Side-chain swaps in a minibinder against a Verrucomicrobiota protein

The target is a mannosyl-glycoprotein endo-beta-N-acetylglucosamidase-like domain-containing protein from Verrucomicrobiota, or possibly one domain of it.

Target sequence: MSTLSDTYASQFHACAIRPEHAAAVQAEAERIRLHRQRYATVAAQFTGMPWWVPGILHSLESGLSFHQNLHNGAPLSARTVQIPRDRPIAGTPPFTWEESAREALVCGGLDQITDWSPGQALATFENYNGTGYRKRGVPSPYLWSFTDQYRCGRYTADGRYDPLAVSRQCGCAALLKIIF

Starting binder: RILTEKELEKLILEGNEEFFEKLEKEYEEKYGDGYRLFKISEFIYEKFPQYSPEIRKQIFMAFILYLNQ

Backbone model:
Amino acid sequence: MSTLSDTYASQFHACAIRPEHAAAVQAEAERIRLHRQRYATVAAQFTGMPWWVPGILHSLESGLSFHQNLHNGAPLSARTVQIPRDRPIAGTPPFTWEESAREALVCGGLDQITDWSPGQALATFENYNGTGYRKRGVPSPYLWSFTDQYRCGRYTADGRYDPLAVSRQCGCAALLKIIF
Amino acid sequence: RILTEKELEKLILEGNEEFFEKLEKEYEEKYGDGYRLFKISEFIYEKFPQYSPEIRKQIFMAFILYLNQ
Repeated sequence: MSTLSDTYASQFHACAIRPEHAAAVQAEAERIRLHRQRYATVAAQFTGMPWWVPGILHSLESGLSFHQNLHNGAPLSARTVQIPRDRPIAGTPPFTWEESAREALVCGGLDQITDWSPGQALATFENYNGTGYRKRGVPSPYLWSFTDQYRCGRYTADGRYDPLAVSRQCGCAALLKIIF
Repeated sequence: RILTEKELEKLILEGNEEFFEKLEKEYEEKYGDGYRLFKISEFIYEKFPQYSPEIRKQIFMAFILYLNQ
């Protein structure tokens, strides 16, 4: 398969965590692992989903706050307002993080993915965040920040790409390098 | 013009390029060229209210596959 998944798998195997970020990547990975059981509870509801899938998304989307949803980082005290709207569909607020996270994964179609090898996982994480970087042909900091595959460039607002702006968020691939 | 469920399933299974190119153009007219799962999901669910949630999910997943080519 000479697909995006194959490209990202090769890139993942070749990438290295930048030394100046190694401590931060390790610390974030340990924070994710600290809550492994909660992530595993959500992931176990889906065929083949590793516990680190919701864990990594939680880091990137919500800064590991269990008071914020997995959909877009909004509070669990209400249904989401926009993108996505009115989620979770079922239940009444306030929502548990687990029930809301499950709904986000279903809403995003991740319940349909059974292959979580690194290439497929990274392609999926990029789709979760948004494919603007892919369309522009530049590396996504959502994936590659803190690795040698990324140096600078990020969207500073919807539709506004700044090639000099630098992401300070630990990317999915950096986290996967530690978790694997 | 409303496609039957059968016609739609055929387009999905064959990965019909014309169908998905049209979806791509319509999405970009509404949201720009940054594709995000939740924007795609809302776009598909709003565009095809005449079809069941199951069919809309099939369109959604097929469109994601098309975009990942």

Every structure and outcome here was computed by a prediction model, and none was measured in a lab.

The first variant was Y35Q+S41Y. The binder's loop residue Tyr35 lay against the target's Thr131 and hydrogen-bonded with it through the backbone, while Ser41 in helix 3 only grazed the target's Cys107. With these swaps, the binder was expected to bind less tightly. Tyr41 gained contact with the target's Arg87 and Cys107, but Gln35 lost the hydrogen bonds. The ring at 35 may have helped hold the loop against the target.

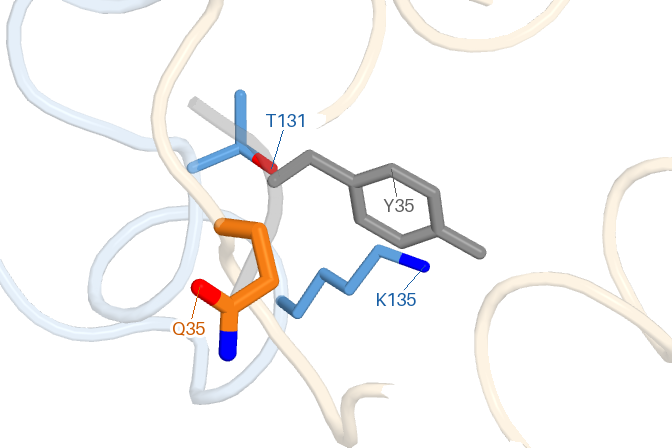
Y35Q near the target's Thr131 and Lys135, with the old side chain gray, the new one orange and target residues blue. The close-ups each come from a single predicted structure, whose polar contacts are dashed; the text follows the consensus of the predictions, so the two can differ.

M61N+N68H changed helix 4 of the starting binder. Met61 rested on the target's Gly109 and Gln112, and Asn68 touched its Leu4 and hydrogen-bonded to its Asn127 and Arg134. Per the model, the pair probably lowered affinity sharply. No reliable bound arrangement emerged, so either the lost nonpolar contact or the altered hydrogen bonding could have been responsible.

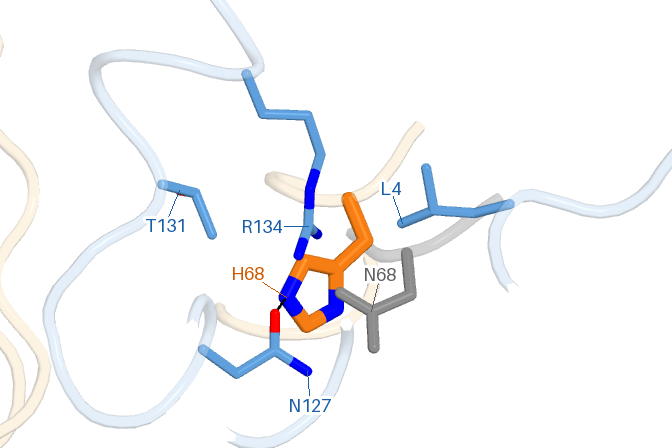
N68H with the target's Leu4, Asn127, Thr131 and Arg134.

Y35F+Y45R took the hydroxyl off the binder's Tyr35, beside the target's Thr131, and replaced Tyr45 in helix 3, which had no steady partner. This seemed to enhance predicted affinity greatly, and the variant became the working design. Phe35 kept the backbone hydrogen bonds and added contact with the target's Asn127. Arg45 hydrogen-bonded to the backbone of the target's Arg85, despite nearby positive charge from Arg85 and Arg87. Either new contact could have contributed.

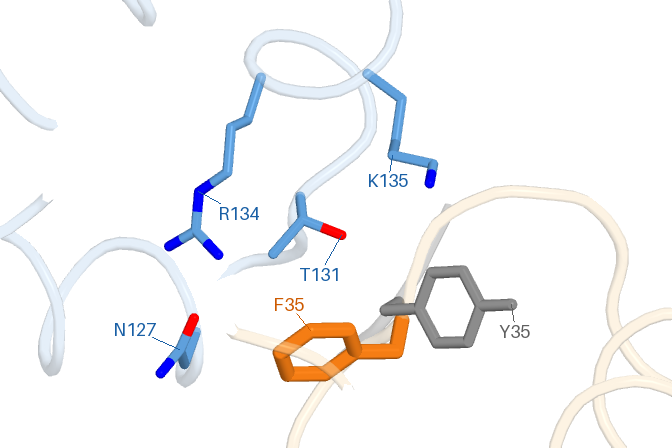
Y35F with the target's Asn127, Thr131, Arg134 and Lys135.

L37F+K57V came next. Leu37 in binder helix 3 nestled against the target's Gly108, Asn127 and Tyr128, with a backbone hydrogen bond to Asn127. Lys57 in helix 4 formed a salt bridge with the target's Asp111, bonded to its Val106 backbone and touched its Gln112. In predicted binding, this was a large step backward from the working design. The model could not place the binder confidently. A ring may have crowded the leucine's space, and valine can make neither of lysine's polar interactions.

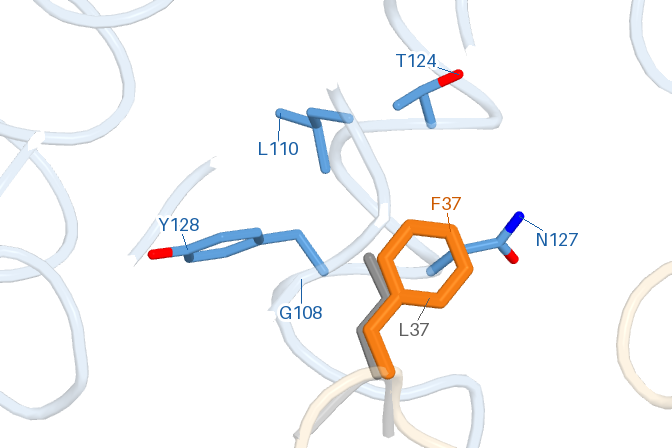
L37F with the target's Gly108, Leu110, Thr124, Asn127 and Tyr128.

F35W+L37R altered the two binder residues that paired their backbones with the target's Thr131 and Asn127. As a variant of the working design, it was predicted to be a much weaker binder. Its position on the target was uncertain. Arginine plausibly put a charge where leucine had fitted against Gly108 and Tyr128, though tryptophan's bulk could also have mattered.

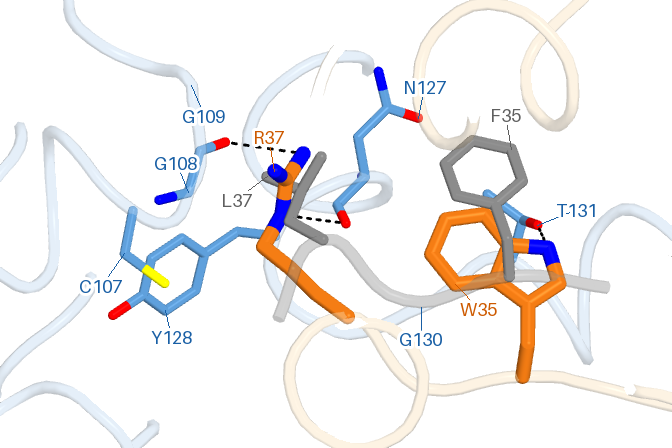
L37R and F35W with target residues including Gly108, Asn127, Tyr128 and Thr131.

F35R+M61A replaced the binder's ring over the target's Asn127 and Thr131, along with its methionine on Gly109 and Gln112. With these swaps, the binder was expected to bind far less tightly. There was no trustworthy complex to inspect, but giving up nonpolar contact in both the loop and helix 4 was a plausible cause.

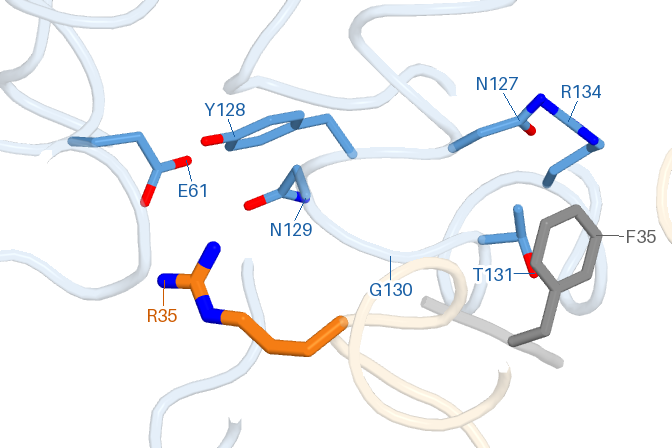
F35R laid onto the earlier design's pose, near the target's Asn127, Thr131 and Arg134.

F60N+I64L changed binder helix 4, where Phe60 covered the target's Gly108 and Gly109 and Ile64 brushed its Asn127. Per the model, this probably cut affinity heavily. Neither new residue kept a steady contact. The binder's Lys57 also lost its bond to the target's Val106, and Met61 left Gly109. Glycines leave backbone exposed for a large side chain to lie on, and asparagine was probably too short and polar for that.

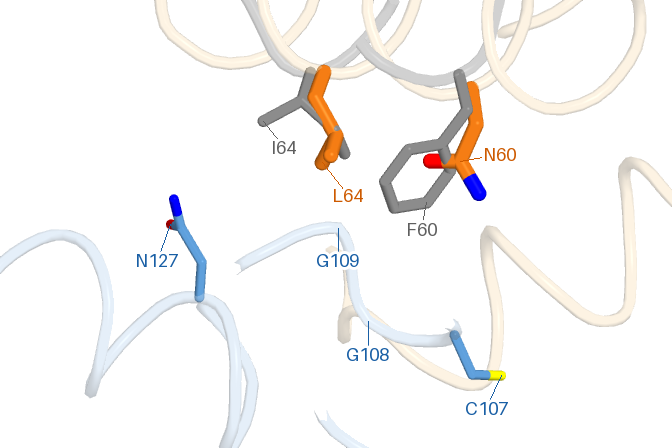
F60N and I64L with the target's Cys107, Gly108, Gly109 and Asn127.

In E42Q+M61T, the binder's Glu42 in helix 3 had touched the target's Pro84 and engaged its Arg85 through a salt bridge and a backbone hydrogen bond. Met61 had spanned the target's Gly109 and Gln112. The pair seemed to diminish predicted affinity. Gln42 kept the hydrogen bond and met the target's Ile83 but could not form the salt bridge, and Thr61 hardly reached Gln112. Lost charge and lost reach were both likely costs.

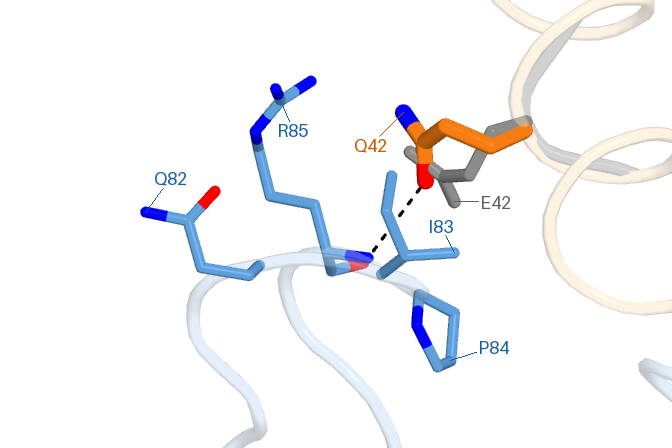
E42Q with the target's Gln82, Ile83, Pro84 and Arg85.

F38A+I64V shortened two binder side chains. Phe38 in helix 3 sat in a pocket lined by the target's His71, Pro84, Ala104, Cys107 and Tyr128, while Ile64 skimmed its Asn127. For modelled binding, this was a step back from the working design. Ala38 reached only Pro84, and Val64 had no steady contact. The binder's Ser41 gained contacts with the target's Arg87 and Cys107, but the emptied pocket probably outweighed them.

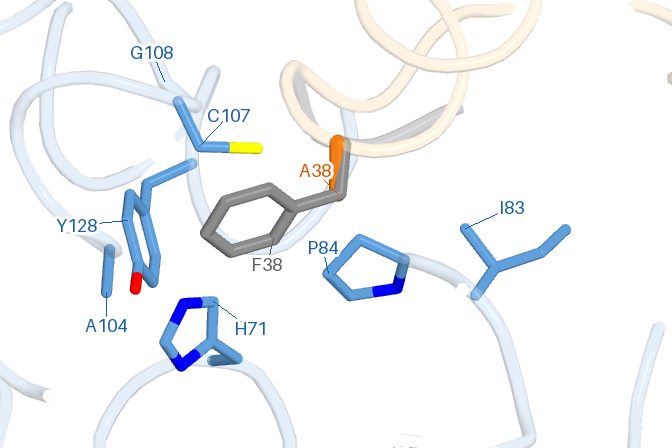
F38A with target residues including His71, Pro84, Ala104, Cys107 and Tyr128.

G34A+M61F enlarged the binder's loop residue Gly34, lightly in touch with the target's Thr131 and Lys135, and Met61, on its Gly109 and Gln112. The model rated this variant a far weaker binder than the working design. Ala34 stayed marginal, and Phe61 kept only Gln112. The binder's Arg45 and Lys57 both lost their hydrogen bonds to target backbone. A rigid ring or a less flexible loop may have shifted the fit.

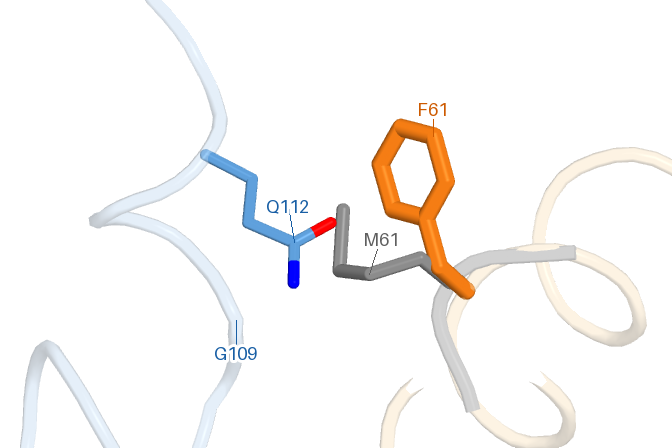
M61F with the target's Gly109 and Gln112.

F35I+F38Y replaced the binder's phenylalanines on the target's Asn127 and Thr131 and in the His71 pocket. With this pair, much looser binding was expected. Yet Ile35 kept the old contacts, and Tyr38 added hydrogen bonds to the target's Tyr128 and Ala104 backbone. Elsewhere, the binder's Glu42 stopped nestling against the target's Pro84 and Arg85, and Met61 left Gly109. Fitting in the hydroxyl may have displaced the binder, though the contacts hardly explained so large a drop.

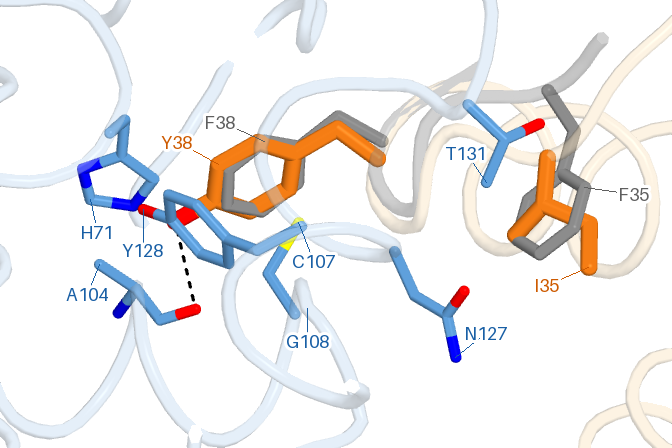
F38Y and F35I with target residues including His71, Ala104, Asn127, Tyr128 and Thr131.

R36Y+F38Y combined that same pocket swap with one at the binder's loop residue Arg36, which hydrogen-bonded to the target's His71 backbone and touched its Asn129 and Gly130. According to the model, affinity probably fell steeply. Tyr36 traded the hydrogen bond for contact with the target's Tyr128, Tyr38 made the same bonds as before, and the binder's Glu42 lost its salt bridge to Arg85. Both Tyr38 variants thus disturbed Glu42, which suggested the pocket preferred phenylalanine, although neither isolated the swap.

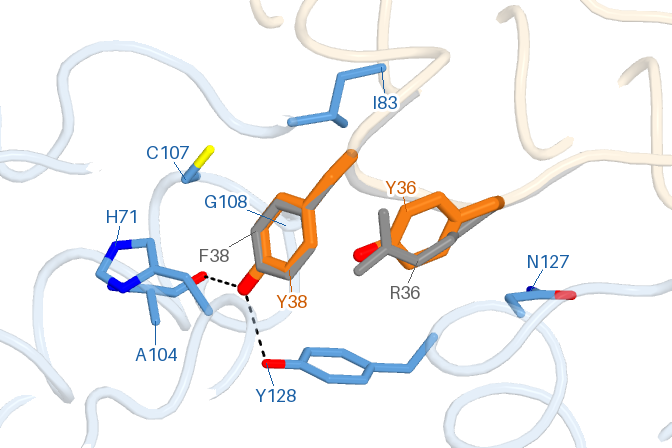
F38Y and R36Y with target residues including His71, Ile83, Ala104 and Tyr128.

R45E+M61L reversed the charge of the binder's Arg45, bonded to the target's Arg85 backbone, and replaced Met61 on its Gly109 and Gln112. The swaps appeared to reduce predicted affinity. Although opposite in charge to the nearby target arginines, Glu45 found no steady partner, and Leu61 kept only Gln112. Arginine's length and ability to donate a hydrogen bond may have mattered more than charge, or leucine may have caused the drop.

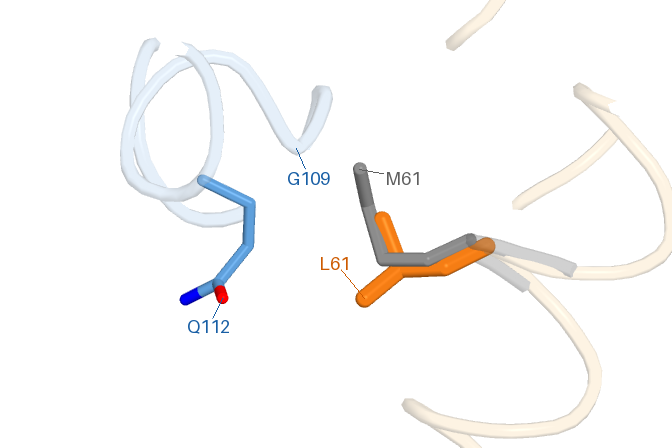
M61L with the target's Gly109 and Gln112.

D33P+R36N changed the binder's loop, where Asp33 grazed the target's Lys135 and Arg36 contacted its His71, Asn129 and Gly130. In predicted binding, this was an improvement, and it became the working design. Pro33 settled against Lys135, and the binder's Glu28 in helix 2 regained a salt bridge to that lysine. Asn36 only skimmed the target from Asn127 to Gly130. Proline may have steadied the loop, but the credit could not be divided. The bond to His71 was apparently dispensable.

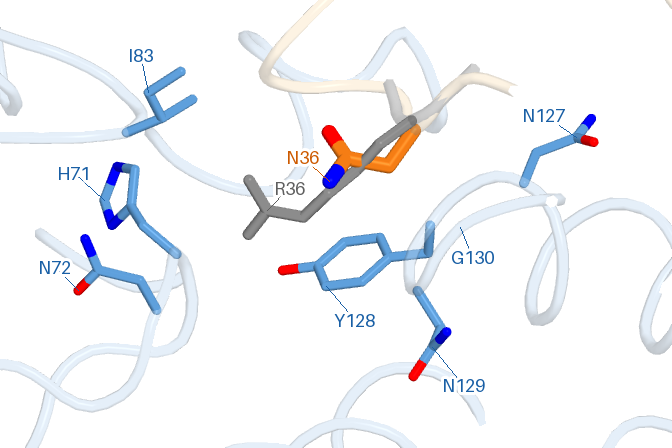
R36N with target residues including His71, Asn127, Tyr128, Asn129 and Gly130.

N36Y+S41D replaced two lightly engaged binder residues, Asn36 near the target's Asn127 to Gly130 and Ser41 near its Arg87 and Cys107. This variant of the working design was predicted to be a weaker binder. Tyr36 lay against the target's Ile83, Tyr128 and Asn129, and Asp41 formed a salt bridge with Arg87. However, the binder's Glu42 lost its close contact with Pro84 and Arg85 and its backbone hydrogen bond. The new contacts seemingly displaced more useful ones.

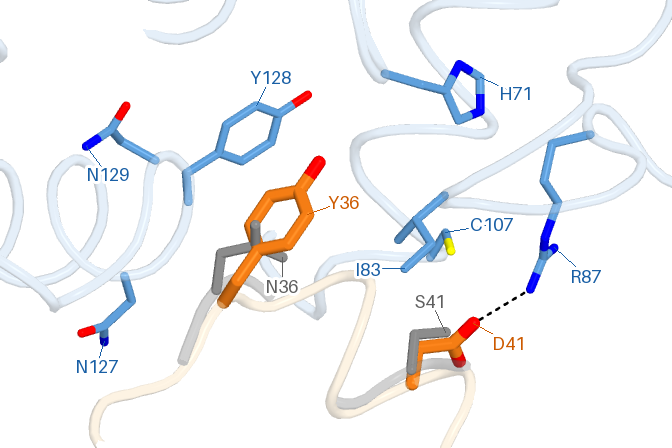
N36Y and S41D with target residues including Ile83, Arg87, Cys107, Tyr128 and Asn129.

E17K+F60M changed Glu17 in binder helix 2, which had no steady target contact, and Phe60, over the target's Gly108 and Gly109. With these swaps, the binder was expected to bind about as tightly, and the working design stayed as it was. Lys17 remained unengaged, while Met60 kept Gly108. The binder's Lys57 picked up the target's Gly109, and Ser41 bonded to its Cys107 backbone. A long nonpolar side chain could apparently stand in for the ring.

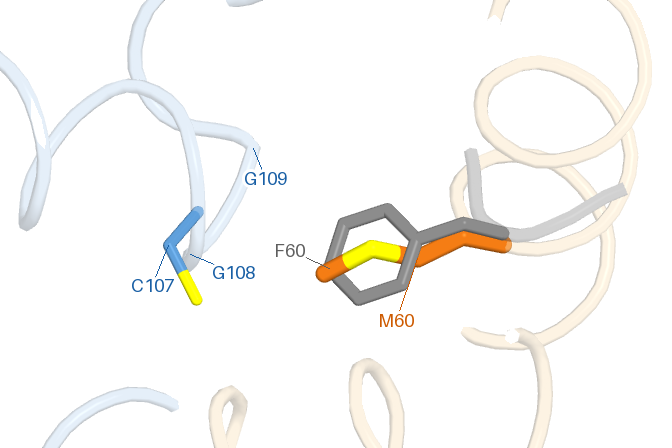
F60M with the target's Cys107, Gly108 and Gly109.

The best design overall carried D33P+Y35F+R36N+Y45R. It had a confidently modelled interface and was predicted to bind far better than the starting binder.

Final binder: RILTEKELEKLILEGNEEFFEKLEKEYEEKYGPGFNLFKISEFIREKFPQYSPEIRKQIFMAFILYLNQ

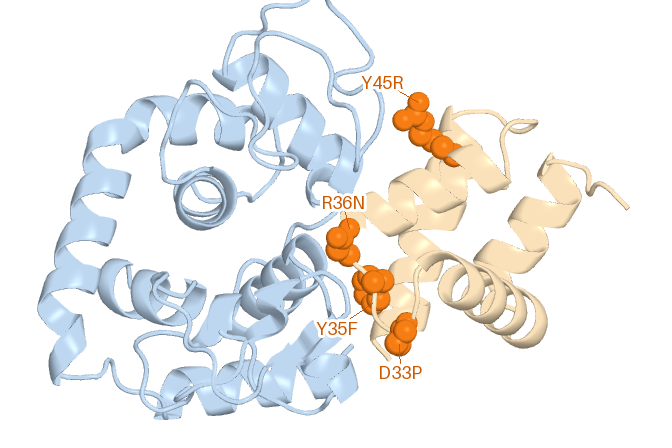
The final complex, with the target pale blue, the binder pale orange and side chains that differ from the start as orange spheres.

For this target, the predictions favored a nonpolar center: the binder's Phe35 and Leu37 with their backbones paired to the target's Thr131 and Asn127, and Phe38 in the pocket between His71 and Tyr128. Over the target's Gly108, Gly109 and Gln112, they favored phenylalanine or methionine at binder position 60 and methionine at 61. In the binder's loop, Pro33 with Asn36 was preferred.

Around that center, the favored design paired binder Glu28 with target Lys135, Lys39 with Asp158, Glu42 and Glu46 with Arg85, and Lys57 with Asp111. Its Arg45 bonded to the target's Arg85 backbone, and its Asn68 to Arg134.

The predictions argued against replacing the binder's Leu37 or Met61, putting alanine or tyrosine at 38 or asparagine at 60, and adding contacts at 36 or 41 that unsettle Glu42. Since every variant carried two swaps, these preferences for individual positions remain inferences.